The target is a bacterial ACT domain-containing protein.

Target sequence: MEHKFIMTAFGKDRPGIVAEIAGIIYENKCNLEDSNMGRLADEFSLILLLAGSGGDLQDKLSRDCKRLEREKDISVFIRPLDYSRPDTKNGNNIHTIEVEGIDQTGIVYKVAKLLAVLKINIETLTSKKKFSPNSGTAMYAMEITAKVTDMTSMVDLDEKLEQLANELNVDITLK

Starting sequence of the 68-residue minibinder: NKTAEEVLEEILREMGESPLLQLVARKYYQMQRRIGLSDEEMVEFLEDFREHLRPVQAAEEAAAAAHH

Predicted structure:
């Protein structure tokens, strides 16, 4: 039977903290169904919806979360949902990457290669070339939806998309 | 009987000088709304969150006193 949890982590931001949290999720074989991450100055907040199996899952997650709290001086709170819910994986794990900027060779390839390196499956990809009404400059817009179920991949994706946006001088938004 | 919104407002007042804790409380509330919890369930989740925060707040007060 599948069990669901809401996990909240927050505190001082430091390199690798999200990877540590994602490690707990991975080691317990949980699926990340939804996530929200935010930063406020030098602090972070992370709210996750997790799903997993096994009668001892709650105890394992609780022990790992308490260890992380003590070792990293952050707060981690996890709460089981008290009943089964329908699996909504398609809606909760789907993230949108929007790319917009001056049309140039290789945009689709470079974004798709990044996703492949991170082992992220593309669900949909649409793109169009359009022209600025004021200047006639060729503009490019692309929307990718992708299923991201691993928090480590989400952190890596966001950081690498920012690097790629700077390299290509385009706007990339991850939603 | 309090609504989930009323419980959230109480928590936000209690977290008054901690912008991080206010942010976390709001995001926790928003996730609960997004996944479709009932108002009754949300009150339970928010009160559990409030209870979790009591030791965190007490530890911050003790740490501040120890730095003096």
């Amino acid at each position: 039977m599948e069990h669901k949890f809401i996990m909240t982590a927050f505190g001082k931001d430091r390199p690798g903290i999200v990877a540590e949290i994602a490690g707990i999720i991975y080691e317990n074989k949980c699926n990340l169904e939804d996530s929200n991450m935010g930063r406020l100055a030098d602090e972070f907040s992370l709210i996750l919806l997790l799903a997993g199996s096994g009668g001892d899952l709650q105890d394992k997650l609780s022990r790992d979360c308490k260890r992380l709290e003590r070792e990293k001086d952050i707060s981690v709170f996890i709460r089981p949902l008290d009943y089964s819910r329908p699996d909504t994986k398609n809606g909760n794990n789907i993230h949108t990457i929007e790319v917009e900027g001056i049309d140039q060779t290789g945009i689709v390839y470079k974004v798709a290669k990044l996703l492949a390196v991170l082992k992220i499956n593309i669900e949909t990809l649409t793109s169009k070339k359009k022209f600025s009404p004021n200047s006639g400059t060729a503009m490019y817009a692309m929307e990718i939806t992708a299923k991201v179920t691993d928090m480590t991949s989400m952190v890596d994706l966001d950081e690498k998309l920012e690097q790629l946006a700077n390299e290509l001088n385009v706007d990339i938004t991850l939603k | 009987n309090k609504t989930a919104e009323e419980v959230l407002e109480e928590i936000l007042r209690e977290m008054g000088e901690s912008p991080l804790l206010q942010l976390v409380a709001r995001k926790y509330y928003q996730m609960q709304r997004r996944i479709g919890l009932s108002d009754e369930e949300m009150v339970e989740f928010l009160e559990d969150f409030r209870e979790h925060l009591r030791p965190v707040q007490a530890a911050e007060e003790a740490a501040a006193a120890a730095h003096h």

All structures described here are computed models of the binder with its target, and every binding outcome is a prediction rather than a measurement.

The first mutant combines R34Y and E41P. In the starting binder, Arg34 in helix 2 forms a salt bridge with target Asp34, and Glu41 in helix 3 forms one with target Arg85. Predicted affinity falls, and the mutant cannot be placed reliably on the target. Both mutations remove a complementary charge, and proline may also disturb the helix, but their effects cannot be separated. The starting design remains the parent sequence.

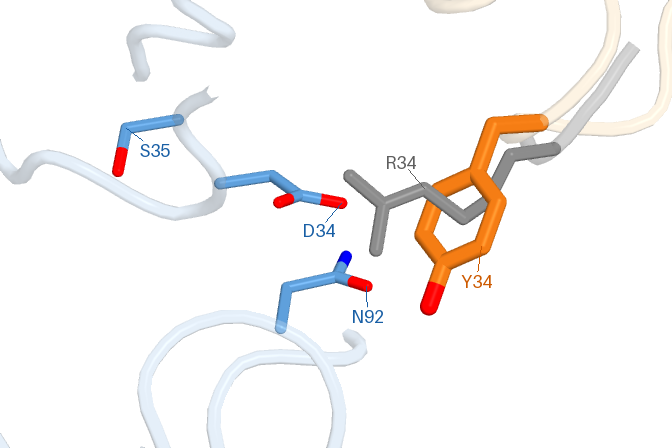
R34Y near target Asp34, Ser35 and Asn92, with the old side chain in gray, the new one in orange and target residues in blue. In every panel, a dashed line is a polar contact in that particular model; a bond that most other predictions lack is treated as absent in the text.

F45R replaces a helix 3 phenylalanine that rests against target Ile6, Arg79 and Leu81. The result is a predicted loss, with no dependable model of the complex, and the mutation is dropped. Arginine would bring a positive charge into a largely nonpolar patch and close to target Arg79, which probably suits the site less well than an aromatic ring.

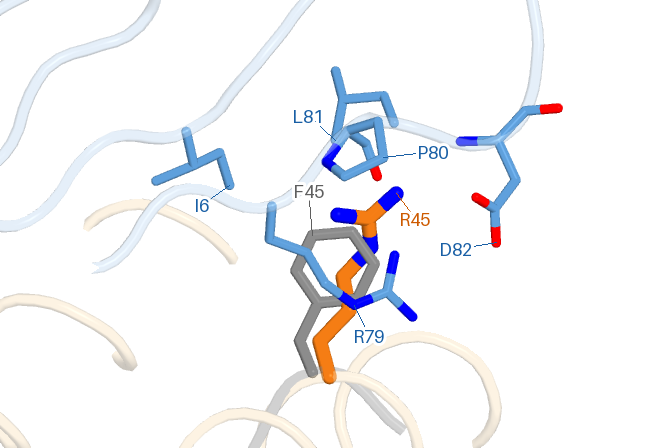
F45R beside target Ile6, Arg79 and Leu81.

F45E changes the same position, together with M31K in helix 2, where the methionine contacts target Asp34, Ser35 and Ile47. The pair is predicted to be deleterious and is set aside, its binding geometry unresolved. Although each new charge has an opposite charge nearby on the target, the cost of burying it may outweigh any attraction. Neither charged residue tried at binder position 45 yields a gain, though here M31K may share the responsibility.

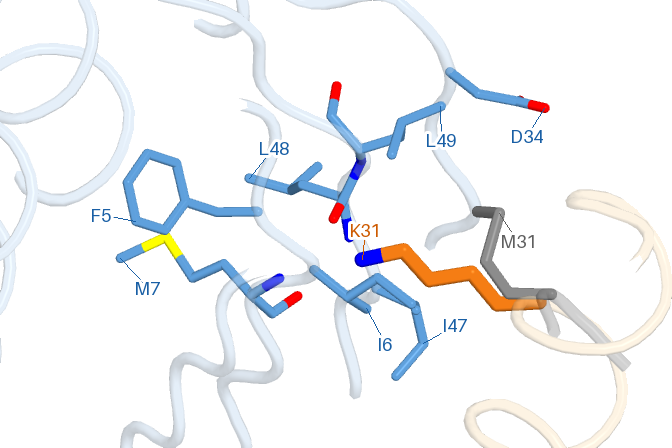
M31K among target Ile6, Asp34, Ile47 and Leu49.

D48E lengthens an acidic side chain in helix 3 that lies against target Arg79 and forms a salt bridge with it. Predicted affinity rises, and this mutant becomes the parent sequence. Glu48 keeps the salt bridge and also reaches target Phe77, so the extra methylene may allow a more comfortable fit. Elsewhere, binder Phe49 gains contact with target Thr8, binder Ile35 and Phe45 lose target Ile6, and binder Glu60 approaches the similarly charged target Glu43.

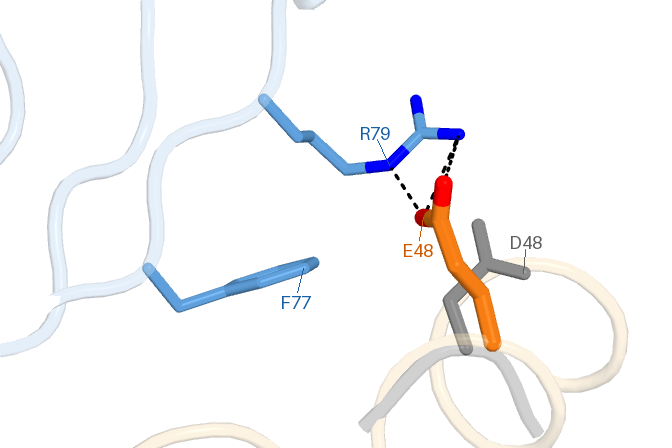
D48E with target Phe77 and Arg79.

One turn farther along helix 3, H52F replaces a histidine that touches target Phe77. The mutation is expected to help and is carried forward. Phe52 retains that contact and extends to target Phe10, Ser75 and Val76, while binder Met31 and Ile35 now meet target Ile6. A nonpolar ring probably fills the space between the target's phenylalanines better than the smaller, more polar imidazole.

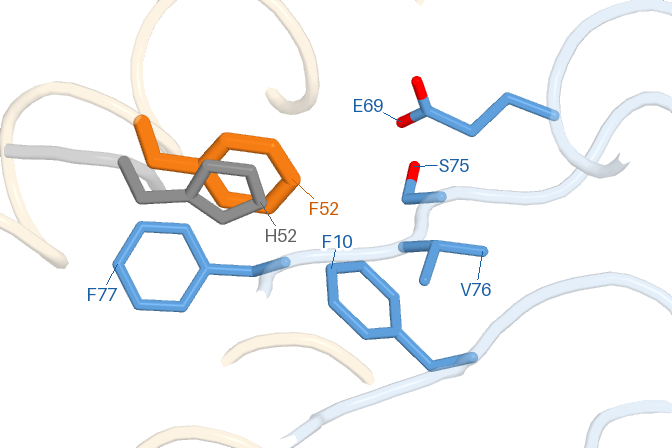
H52F with target Phe10, Ser75, Val76 and Phe77.

L53M alters the adjacent helix 3 residue, a leucine in contact with target Phe10. A large loss is predicted, no reliable binding mode emerges, and the parent sequence keeps leucine. Both residues are hydrophobic, so the known contact does not account for the size of the effect. The branched shape of leucine may matter, either against the target or within the binder's own fold.

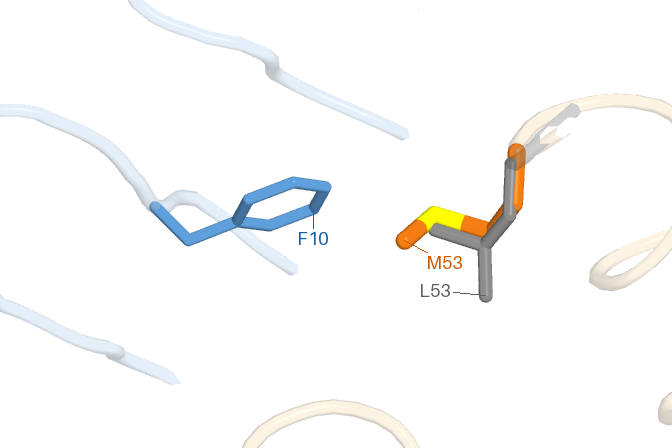
L53M next to target Phe10.

E44D shortens a helix 3 glutamate that, in the current parent sequence, forms a salt bridge with target Arg79. The change is predicted to be neutral and is not adopted. Asp44 makes no persistent contact with the target, which suggests that this salt bridge contributes little, perhaps because binder Glu48 already pairs with the same arginine.

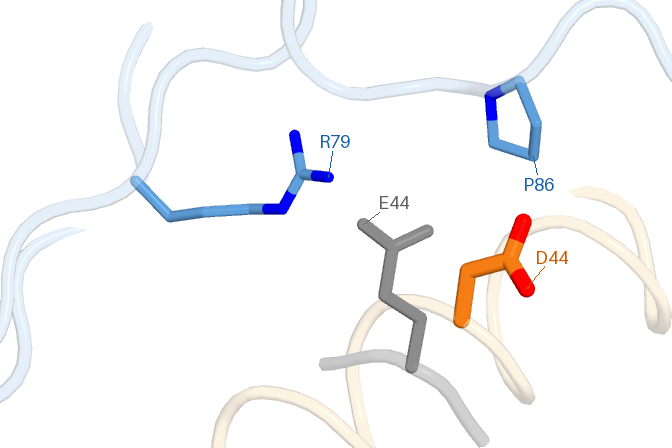
E44D near target Arg79 and Pro86.

The next mutant carries I35R and F49R. Binder Ile35 in helix 2 sits against target Ile6, Leu49 and Leu81, and binder Phe49 in helix 3 against target Thr8 and Phe77. Predicted affinity falls sharply, leaving the binder's placement uncertain, and both mutations are discarded. Charged groups on this mostly nonpolar strand surface would likely give up hydration with little in return, although either mutation could dominate.

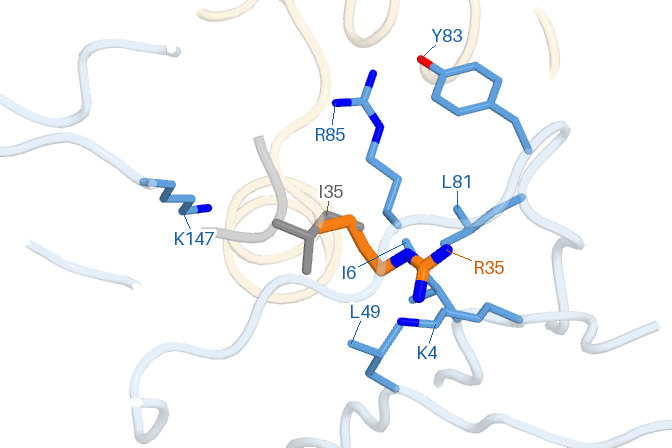
I35R among target Ile6, Leu49, Leu81 and Arg85.

L37Y lies in the loop between helices 2 and 3, where the leucine only grazes target Arg85. The predicted effect is negative, so the parent sequence stands. Tyr37 contacts target Tyr83, and binder Tyr28 and Gln32 gain hydrogen bonds to target Arg79. However, binder Met31 loses target Leu49, and the salt bridges made by binder Glu41 and Glu44 disappear. Accommodating the ring appears to rearrange this end of the interface at a net cost.

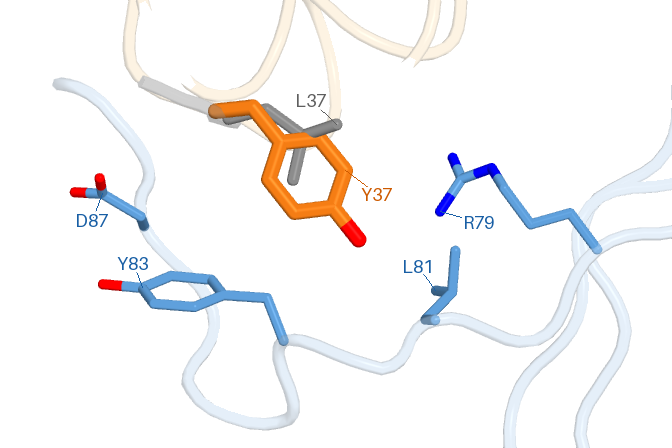
L37Y with target Arg79, Leu81, Tyr83 and Asp87.

K27G and S38T are introduced together. Binder Lys27 in helix 2 hydrogen-bonds to target Asn36 and also touches target Ser45 and Ile47, whereas Ser38 in the binder loop has no lasting target contact. The pair gives a predicted gain and enters the parent sequence. Gly27 only brushes target Asn36 and Ile47, and Thr38 lightly touches target Arg85. Binder Leu23 now meets target Gly38 and Ser45, and binder Val24 also reaches that serine, while binder Met31 loses target Leu49 and binder Glu48 loses target Phe77. Removing the lysine may let helix 2 settle closer to the target strands, but neither mutation is tested alone.

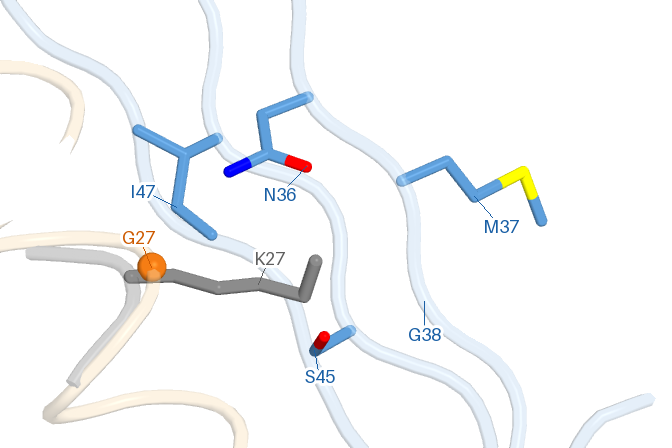
K27G opposite target Asn36, Ser45 and Ile47.

F49W and L53Q change helix 3 residues on successive turns, the phenylalanine contacting target Thr8 and Phe77 and the leucine contacting target Phe10. The combination is expected to hurt badly, gives no trustworthy arrangement of the complex, and is not kept. Tryptophan may be too bulky, and glutamine places a polar amide against an aromatic ring. Given the result for L53M, losing the leucine could be sufficient by itself.

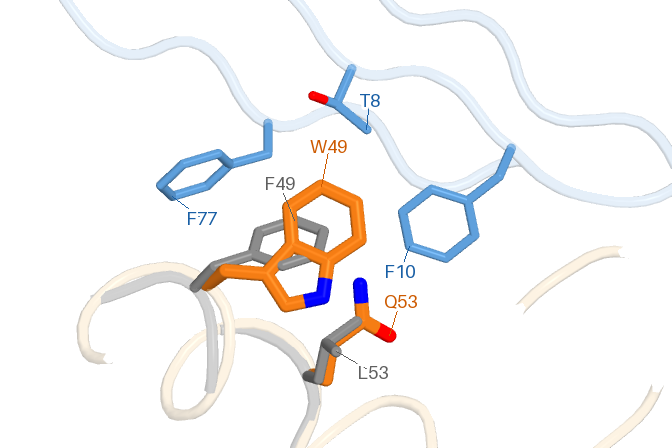
F49W and L53Q with target Thr8, Phe10 and Phe77.

The following mutant combines L23M, Q32I and Q57L. In helix 2, Leu23 contacts target Gly38 and Ser45, and Gln32 marginally touches target Ile6; Gln57 in helix 3 has no stable target contact. Together the mutations are predicted to be beneficial, and all join the parent sequence. Met23 keeps the leucine's contacts and adds target Arg39, Leu40 and Phe44, whereas Ile32 remains marginal and Leu57 still has no steady partner on the target. Binder Met31 regains target Leu49, while binder Val24 loses target Ser45 and binder Ile35 loses target Ile6. The flexible methionine lying along the strands is a plausible source of the gain, though the other mutations could act through the binder's fold.

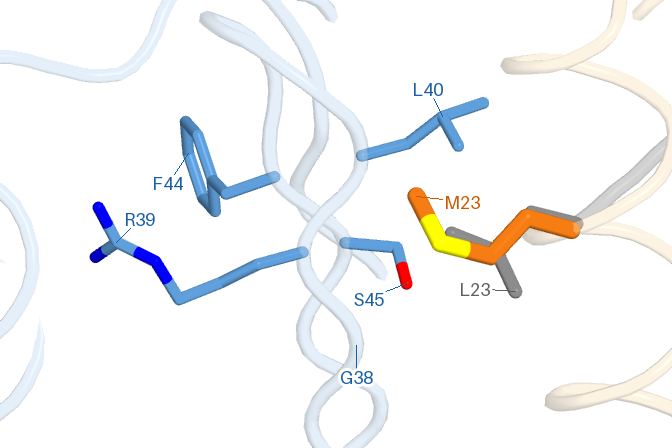
L23M with target Gly38, Arg39, Leu40, Phe44 and Ser45.

F49L puts an aliphatic side chain in place of the helix 3 ring that touches target Thr8 and Phe77. Predicted affinity is essentially unchanged, and the parent sequence retains phenylalanine. Leu49 loses the threonine contact but keeps target Phe77, suggesting that moderate nonpolar bulk is enough here and aromaticity is optional.

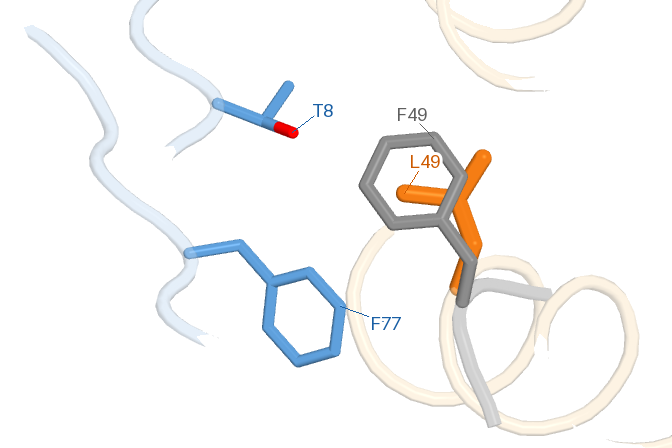
F49L beside target Thr8 and Phe77.

F49L is then combined with E44D and N1G. In the parent sequence, Phe49 has the same contacts, Glu44 pairs with target Arg79, and the N-terminal Asn1 makes no regular target contact. This mutant is also predicted to be neutral and is not taken forward. Leu49 again holds target Phe77, while neither Asp44 nor Gly1 engages the target steadily. The salt bridge and the threonine contact therefore seem dispensable even when lost together.

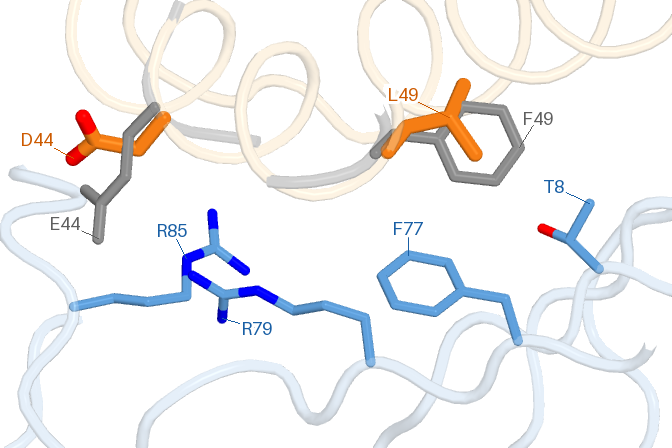
F49L and E44D with target Thr8, Phe77, Arg79 and Arg85.

N1G is next paired with E40D in helix 3, at positions where neither original residue has a sustained target contact. No appreciable gain or loss is predicted, and the parent sequence stays the same. The replacements do not engage the target either, consistent with both positions lying outside the binding surface.

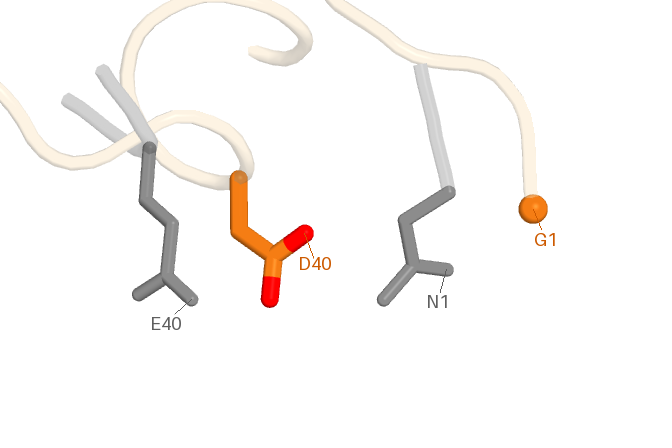
E40D and N1G, with no target residue close enough to be drawn.

Another mutant contains V24A and G27I in helix 2 and L53F in helix 3. Binder Val24 and Leu53 both contact target Phe10, and binder Gly27 just touches target Asn36 and Ile47. The predicted effect is strongly negative, and none of the mutations is retained. Ala24 and Phe53 still meet target Phe10, and Ile27 now presses against target Asn36 and Ile47. Binder Tyr28 gains target Ile47, but binder Met31 loses target Ile6 and Leu48. These modest shifts do not fully explain so large a loss. Isoleucine may hold helix 2 away from the strands, and this is again a mutant lacking Leu53.

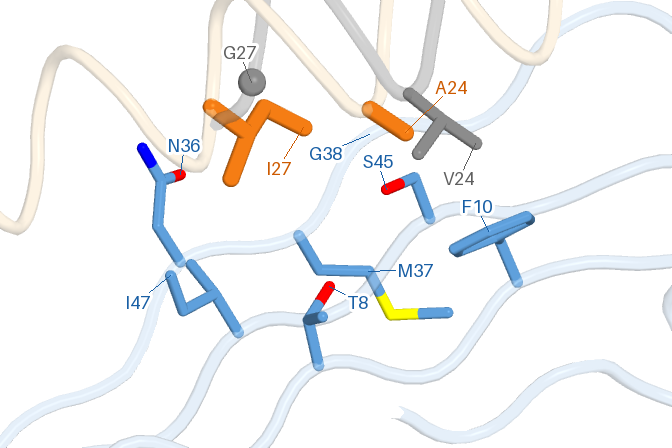
G27I and V24A with target Phe10, Asn36, Ser45 and Ile47.

L20A, M31F and F52L each alter an established contact. In helix 2, Leu20 touches target Phe10 and Glu43, and Met31 spans target Ile6, Asp34, Ser35, Ile47, Leu48 and Leu49; in helix 3, Phe52 meets target Phe10, Val76 and Phe77. Predicted affinity falls, and the parent sequence is kept. Ala20 retains only target Glu43, Leu52 only target Phe77, and Phe31 exchanges target Ile6 for Asn36. Among other shifts, binder Tyr28 loses target Ile6 and binder Gln30 loses its hydrogen bond to target Asn36. Thinner coverage of target Phe10 is a likely contributor, though no mutation is isolated.

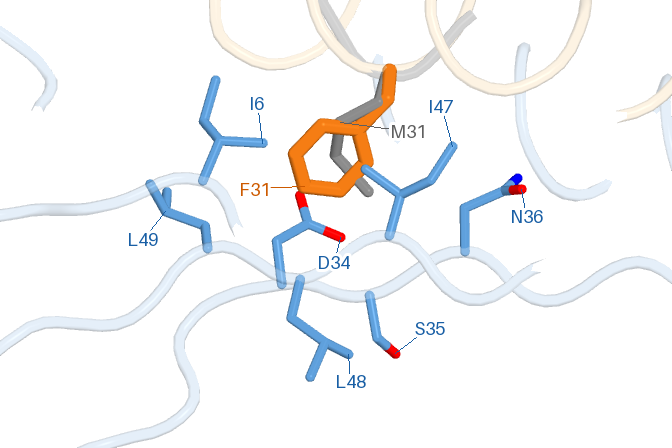
M31F with target Ile6, Asp34, Asn36, Ile47 and Leu49.

G27M, M31N and T38W change the helix 2 glycine that skims target Asn36 and Ile47, the broadly contacting Met31, and the loop threonine that now rests against target Lys89. The outcome is a predicted loss, and the mutant is not adopted. Met27 lies along target Asn36, Met37, Gly38 and Ser45, and Trp38 reaches a separate patch including target His95, Val148, Met151 and Met154. Asn31 hydrogen-bonds to target Asn36 but keeps only Ile47 of the methionine's partners. Binder Gln30, Glu44 and Val56 also lose their respective contacts with target Asn36, Arg79 and Phe10. The added contacts apparently fail to compensate, perhaps because the central nonpolar packing of Met31 matters more.

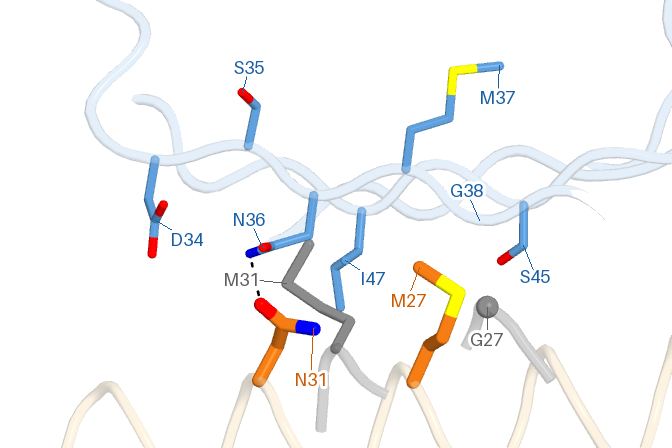
M31N and G27M with target Asp34, Asn36, Gly38, Ser45 and Ile47.

The best design overall carries L23M, K27G, Q32I, S38T, D48E, H52F and Q57L. It shows a large predicted gain over the starting binder, and its interface is modeled with confidence.

Final sequence: NKTAEEVLEEILREMGESPLLQMVARGYYQMIRRIGLTDEEMVEFLEEFREFLRPVLAAEEAAAAAHH

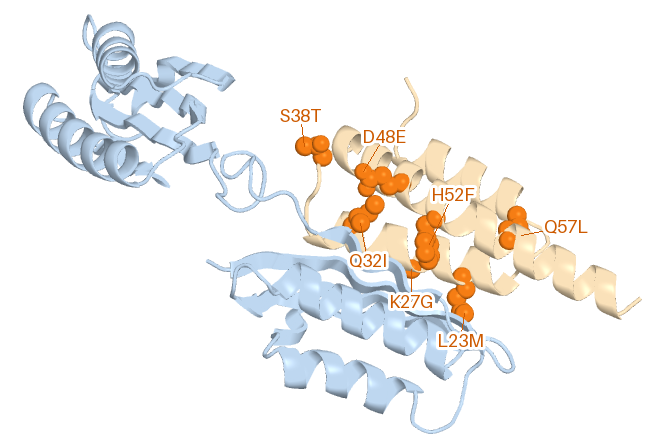
The final complex, with the target in pale blue, the binder in pale orange and the side chains that differ from the start as orange spheres.

The predictions favor a binder that lays a largely nonpolar face of helices 2 and 3 across the target's strands. Target Phe10 is enclosed by binder Leu20, Leu21, Val24, Phe52, Leu53 and Val56, and target Phe77 by binder Tyr28, Phe49 and Phe52. On the binder, phenylalanine is preferred to histidine at position 52, position 49 accepts phenylalanine or leucine, and position 53 is best left as leucine, since every mutant replacing it shows a large predicted loss. Binder Met31, Ile35 and Phe45 cover the patch formed by target Ile6, Ile47, Leu49 and Leu81 and are best kept hydrophobic. Methionine at binder position 23 and glycine at position 27 are also favored, although the evidence for both comes from combined mutations.

Charge is favored around the rim, where binder Glu48 pairs with target Arg79 and outperforms aspartate in the models. Binder Arg34 and Glu41, which pair with target Asp34 and Arg85, are worth preserving, whereas the salt bridge from binder Glu44 appears optional. The predictions argue against charged or polar residues in the nonpolar center, trimming the side chains around target Phe10, and adding bulky loop residues that reach new surface while established contacts are lost.